The surface this binder comes to cover is a patch of strands and neighboring loops, where charged side chains lie beside hydrophobic ones. It belongs to a chemokine interleukin-8-like domain-containing protein from eels (Anguilliformes), and the sequence used may be one domain of that protein. The binder is a 115-residue nanobody.

Target sequence: MHNIWKCTMLVILLACGITAQLSKLRRPNKGTISCCQSVSKMPITYGVTGYKQQKANGRCVDAIIFYTEKGEVCSHPEAHWVKKKMNEVPMIP

Starting nanobody: QVQLVESGGALVQPGGSLRLSCAASGFSISRALMRWYRQAPGKEREWVAGMLGSSGRASYEDSVKGRFTISRDDARNTVYLQMNSLKPEDTAVYYCNVIFGQIYWGQGTQVTVSS

A model of the two together, with the target as the first chain:
Amino acid sequence: MHNIWKCTMLVILLACGITAQLSKLRRPNKGTISCCQSVSKMPITYGVTGYKQQKANGRCVDAIIFYTEKGEVCSHPEAHWVKKKMNEVPMIP
Amino acid sequence: QVQLVESGGALVQPGGSLRLSCAASGFSISRALMRWYRQAPGKEREWVAGMLGSSGRASYEDSVKGRFTISRDDARNTVYLQMNSLKPEDTAVYYCNVIFGQIYWGQGTQVTVSS
């Protein structure tokens, strides 16, 4: 009986850990950000004037940050349109 | 060298109006993306309005649409933010921002809306 209880507790702890990691999903920020903690693959359909590349570090994820007329947008580096857009606007140091 | 100097921040009553100015030097605002941001105490800085220099197109954050108007005077190289129907929620330090080769910020001007 003790071994069954221990196995049940271990499974519950693993499930709680997985759920906690999934709940860390980030929404895009509308304002100035210290770093992107989540990214989107949604294309930007309005004016873009530059970009910055962000490497994952701590809470920050790999991202391309586009500087737009509506603020900063956190974009997924692997999105098809992102690489094309990076060729159309300058990188901001 | 690029400089941005904001002015016009003040204490006003709810429902009042205020015009902020951002005097730019070292570049032409007609060739840049000029933006207004604000930062309320304990909050992150947020985008308020922007003007794309090439087209003059203005964009606004939803909560200020119809109350705030961004404009510019190319001869004075100055961007304005006309703020009407001010609410206590508009209380913040307002920053001018430009992207021209790199990102530049002004020092900010304080707007306080209180009875």

The patch comprises target Thr49, Tyr67, Thr68 and Glu72 in strands, with Lys30 to Thr32, Tyr46 to Val48, Glu69 to Gly71, Ile92 and Pro93 in loops. Numbering is sequential along each chain, not by an antibody scheme. All structures and binding effects here are computed, not measured. Each variant is built on the current lead, initially the starting nanobody, which has no reliable placement on the target.

Binder Ile103 lies in CDR3, with no contacts yet assignable. Does the I103H variant gain or lose affinity?

Result: It loses predicted affinity. The variant cannot be placed reliably either, so contacts offer no explanation.

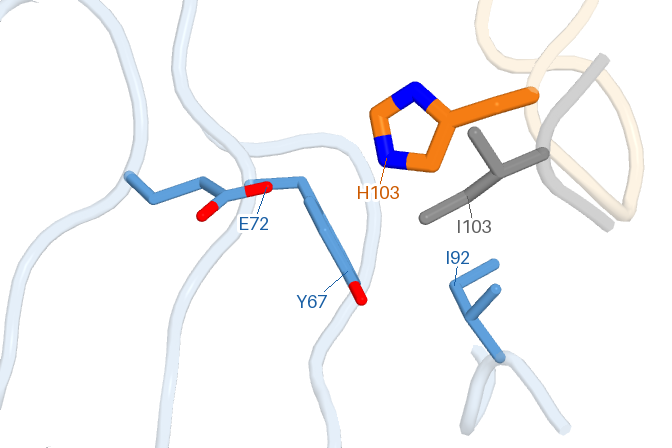
I103H near target Tyr67, Glu72 and Ile92, with the old side chain gray, the new one orange and target residues blue. Only one of the repeated predictions is pictured each time, with dashes for its possible hydrogen bonds; some don't hold up in repeat predictions, and the text doesn't count them.

Binder Arg35, in CDR1, likewise has no established partner. Would R35N make the binder better?

Result: Probably not; predicted binding looks worse. The replacement removes a positive charge, but without a dependable structure the cause remains open.

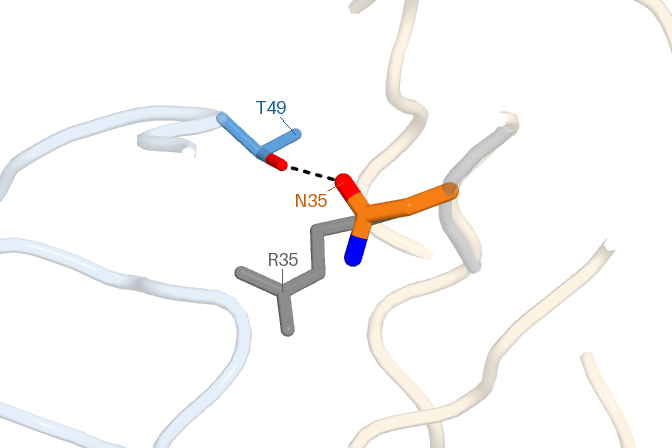
R35N near target Thr49, with the old binder laid onto the new pose.

Binder Leu33 in CDR1 and Gln102 in CDR3 also lack assignable contacts. Does L33M+Q102V disrupt association with the target?

Result: No, association is predicted to improve, and this variant becomes the current lead. A credible pose emerges, with binder Met33 against target Gly47, Val48, Thr49, Thr68 and Glu69, and binder Val102 against target Pro93. Flexible methionine may follow this surface better than branched leucine, though this variant cannot separate the two replacements.

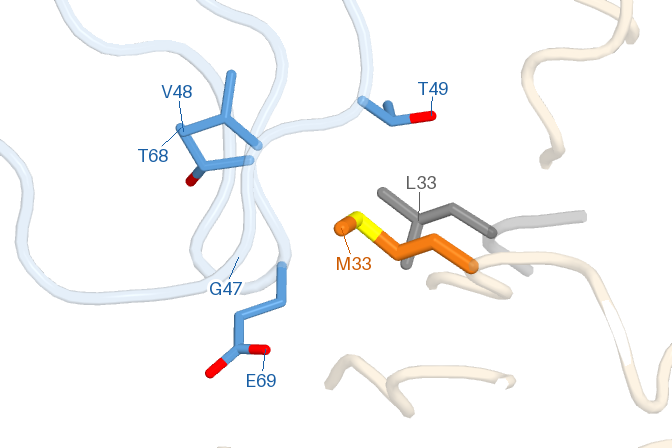
L33M among target Gly47, Val48, Thr49, Thr68 and Glu69.

In CDR2, binder Arg57 forms a salt bridge with target Glu69. True or false: R57Y changes binding very little?

Result: False; modelled binding deteriorates sharply. The pose becomes uncertain, plausibly because neutral tyrosine cannot supply the charge that paired with the glutamate.

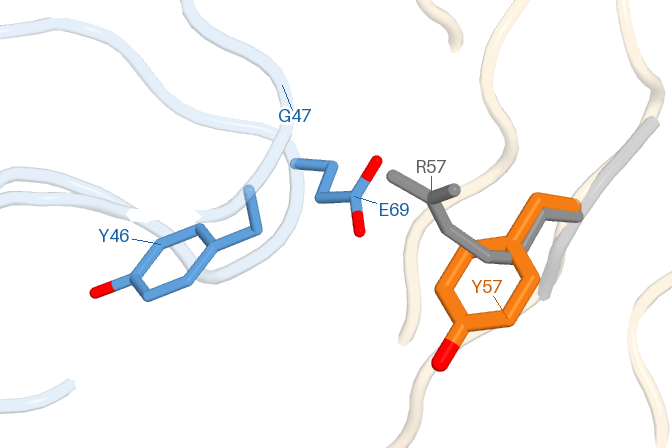
R57Y overlaid on the earlier pose, beside target Tyr46, Gly47 and Glu69.

In the current lead, binder Arg35 hydrogen-bonds to the backbone of target Thr68 and forms a salt bridge with target Glu72. What is the impact of R35N in this setting?

Result: Predicted binding strength decreases greatly. No trustworthy placement remains. Asparagine is uncharged and probably too short to reach both partners.

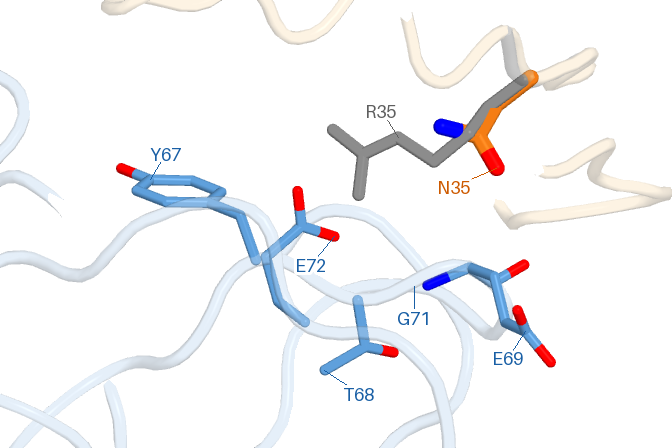
R35N overlaid on the earlier pose, near target Thr68, Glu69 and Glu72.

Binder Ile103 rests against target Tyr67 and Ile92. What is the verdict on I103R: tighter, looser or the same?

Result: Much looser, by prediction, with no settled pose. These hydrophobic partners likely suit a nonpolar side chain, a reading that also fits the earlier loss with histidine.

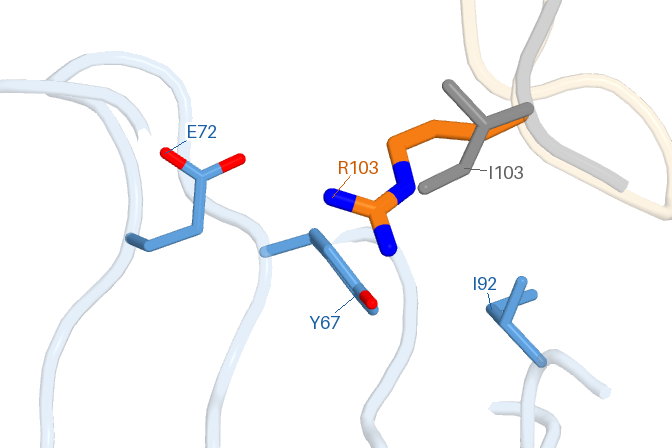
I103R overlaid on the earlier pose, near target Tyr67, Glu72 and Ile92.

Binder Leu52, in CDR2, only grazes target Gly47 and Glu69. Does L52F gain or lose affinity?

Result: It loses computed affinity, and its placement is unclear. A rigid aromatic ring may be too bulky here, even though the original contact is light.

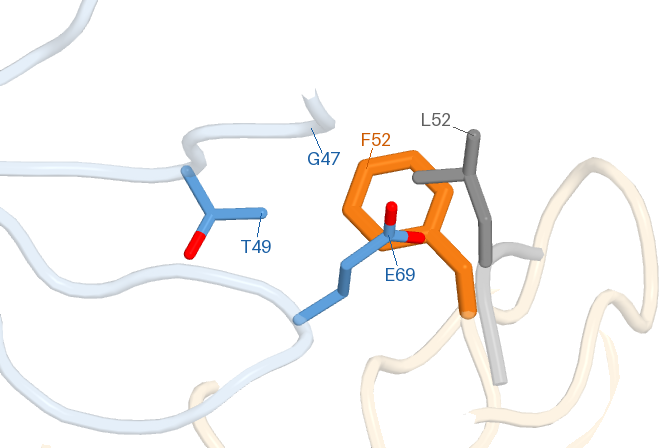
L52F beside target Gly47, Thr49 and Glu69.

Binder Ser59, also in CDR2, hydrogen-bonds to target Glu69 and leans on target Lys70. Would S59T make the binder better?

Result: Probably not; it looks worse in the model. Threonine touches both residues and hydrogen-bonds to the backbone of target Glu69. However, binder Met33 loses contact with target Gly47 and Val48, and binder Ile99 with target Thr49. The added methyl group may nudge the interface out of position.

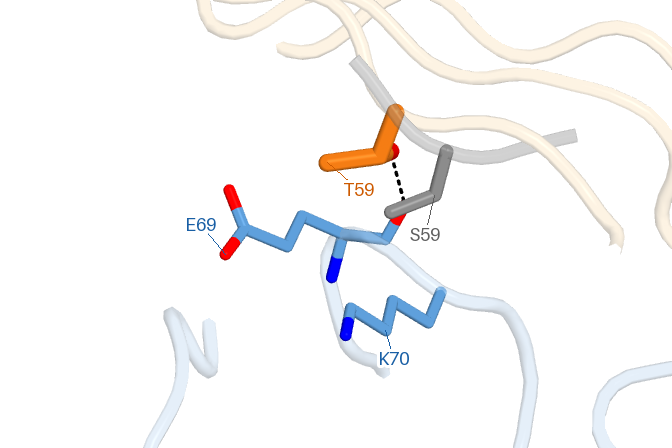
S59T beside target Glu69 and Lys70.

Binder Met33 contacts target Gly47 to Thr49, Thr68 and Glu69, while binder Arg57 pairs with that same glutamate. Does M33Y+R57K disrupt association?

Result: Yes, severe disruption is predicted, leaving no reliable pose. Tyrosine may crowd the methionine's space, and lysine keeps arginine's charge without its reach or hydrogen-bonding geometry. Either replacement, or both, could be responsible.

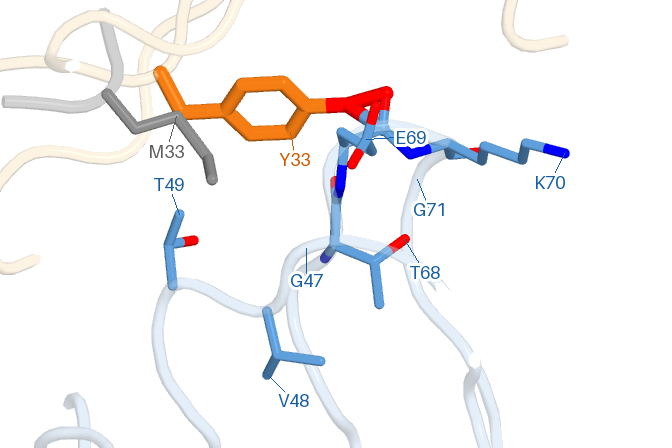
M33Y among target Gly47 to Thr49 and Thr68 to Gly71.

Consider binder Arg57 and its salt bridge to target Glu69 on their own. True or false: R57S changes binding very little?

Result: False; computed binding deteriorates greatly, and the pose is unresolved. Both a large and a small neutral residue fare badly here, which suggests that the lost charge pairing matters more than size.

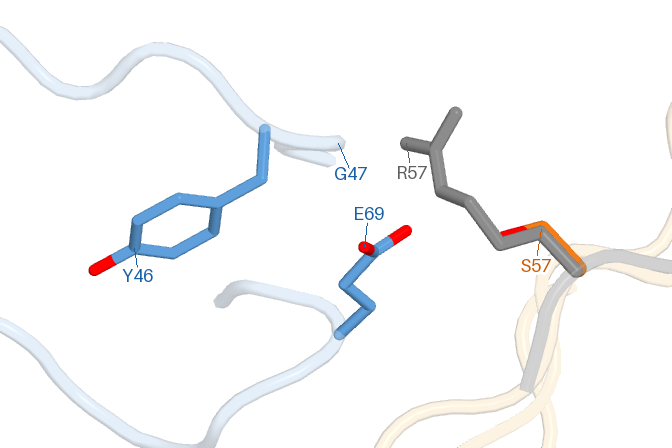
R57S overlaid on the earlier pose, beside target Tyr46, Gly47 and Glu69.

Binder Ile29 in CDR1 and Gly56 in CDR2 make no lasting target contact. Binder Ser59 engages target Glu69 and Lys70, and binder Val102 meets target Pro93. What is the impact of I29V+G56D+S59R+V102R?

Result: Predicted binding strength increases, and all four replacements enter the current lead. Binder Arg59 lies along target Glu69 and Lys70, forming a salt bridge with the glutamate despite the lysine's nearby positive charge. Binder Arg102 just brushes target Ile92, while binder Val29 and Asp56 find no steady partner. The new salt bridge is a plausible contributor, but its effect is not isolated.

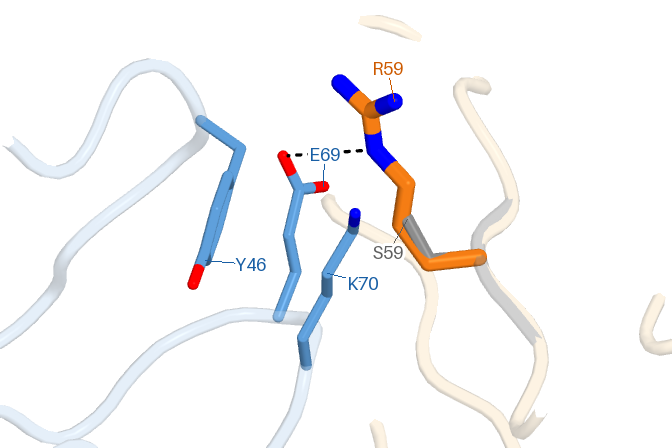
S59R near target Tyr46, Glu69 and Lys70, with the old binder laid onto the new pose.

Binder Gly101, in CDR3, makes only glancing contact with target Ile92 and Pro93. Is binding with G101R tighter, looser or the same?

Result: Tighter, as modelled, so the replacement is kept. Arginine touches the same pair only lightly. Binder Arg59 is no longer close to the like charge of target Lys70, but binder Met33 loses target Gly47 and binder Trp47 loses target Gly71. Reduced repulsion might help, though the contacts do not clearly explain the gain.

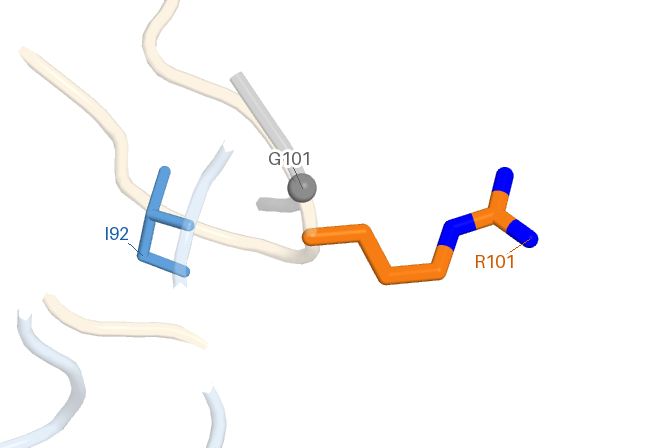
G101R near target Ile92, with the old binder laid onto the new pose.

Binder Met33 now sits against target Val48, Thr49, Thr68 and Glu69. Does M33L, which restores the starting residue, gain or lose affinity?

Result: It loses a great deal of predicted affinity. Leucine keeps the other partners but misses target Val48. This single replacement shows that methionine matters in the current lead, probably through its longer, unbranched reach.

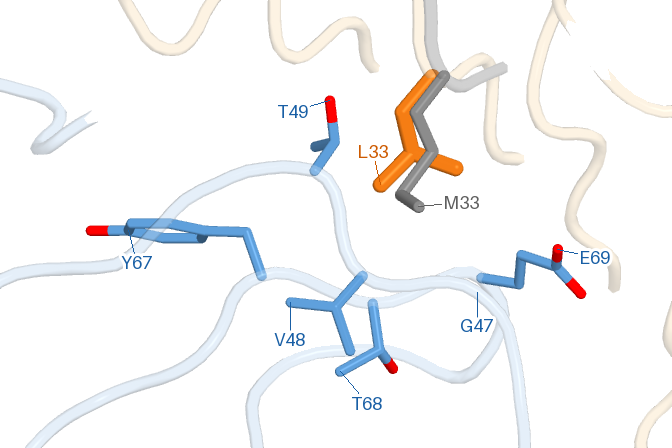
M33L among target Gly47 to Thr49 and Tyr67 to Glu69.

Binder Arg35 holds target Thr68 and Glu72. In CDR2, binder Gly50 and, by now, Arg57 only skim target Glu69, as binder Arg101 does target Ile92 and Pro93. Would R35P+G50L+R57S+R101H make the binder better?

Result: Probably not; predicted binding looks far worse, with no dependable pose. Proline cannot reproduce the polar bonds of binder Arg35 and may distort the backbone, while leucine adds bulk where there was no side chain. The blame cannot be assigned to any one replacement.

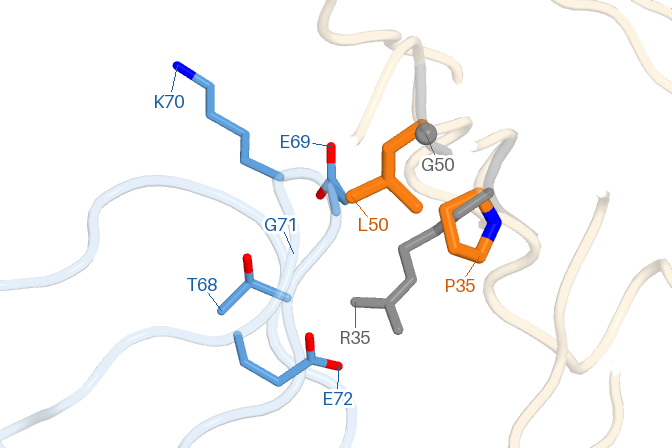
R35P+G50L overlaid on the earlier pose, beside target Thr68 to Glu72.

Binder Met34, in CDR1, has no persistent contact with the target. Does M34L disrupt association?

Result: No, association is promoted in the prediction, and this variant becomes the current lead. Binder Leu34 has no steady partner either, so direct contact does not explain the gain. It may help position its neighbors: binder Met33 now also reaches target Tyr67.

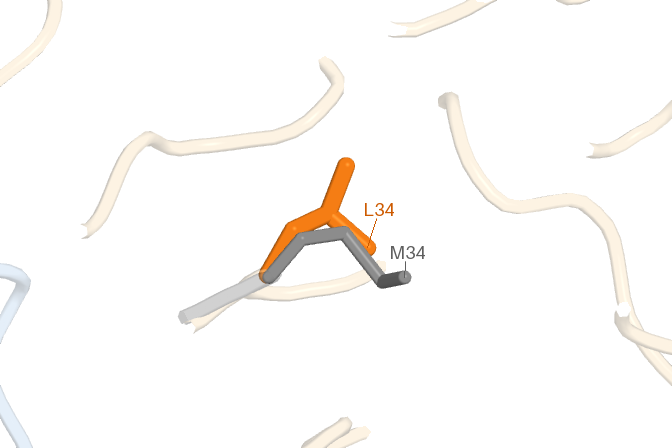
M34L, with no target residue close enough to be drawn.

Binder Arg102 lightly touches target Ile92. True or false: compared with the current lead, R102H changes binding very little?

Result: True; predicted binding is about the same, and arginine stays. Histidine settles against target Pro93 and binder Leu52 gains contact with target Gly47, while binder Met33 loses target Tyr67. These changes may offset one another.

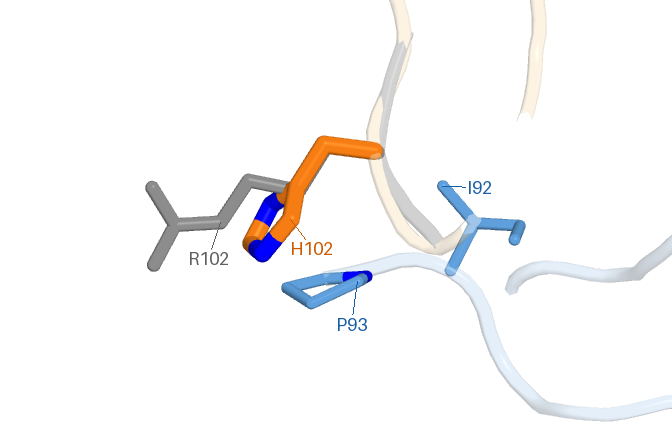
R102H near target Ile92 and Pro93, with the old binder laid onto the new pose.

The best design overall carries I29V+L33M+M34L+G56D+S59R+G101R+Q102R. It is predicted to bind far better than the start, with a confidently modelled interface.

Final nanobody: QVQLVESGGALVQPGGSLRLSCAASGFSVSRAMLRWYRQAPGKEREWVAGMLGSSDRARYEDSVKGRFTISRDDARNTVYLQMNSLKPEDTAVYYCNVIFRRIYWGQGTQVTVSS

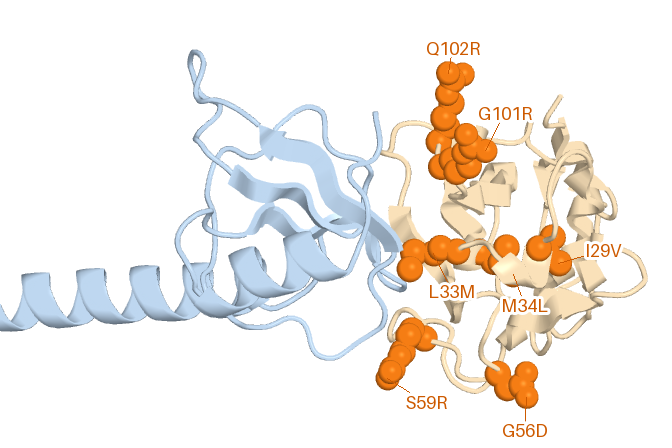
The final complex, with the target pale blue, the binder pale orange and side chains that differ from the start as orange spheres.

Against this target, the predictions favor close packing bordered by complementary charges. Binder position 33 prefers flexible methionine, spanning target Val48, Thr49 and Tyr67 to Glu69. Nonpolar binder Ile99 and Ile103 cover target Tyr67 and Ile92. Arginine suits binder position 35, where it reaches target Glu72 and the backbone of Thr68, and positions 57 and 59, near target Glu69, although only Arg59 keeps that salt bridge in the final model. The binder's framework adds contacts that no variant tests: Glu46, Trp47 and Glu61 gather around target Lys30, Trp47 also meets target Glu69 and Lys70, and Trp105 rests on target Thr32.

The predictions also favor binder Leu34 and Arg101, for less evident reasons, and accept either arginine or histidine at position 102. They argue against leucine at binder position 33, neutral replacements for the arginines at 35 and 57, phenylalanine at 52, threonine at 59, and polar or charged side chains at 103.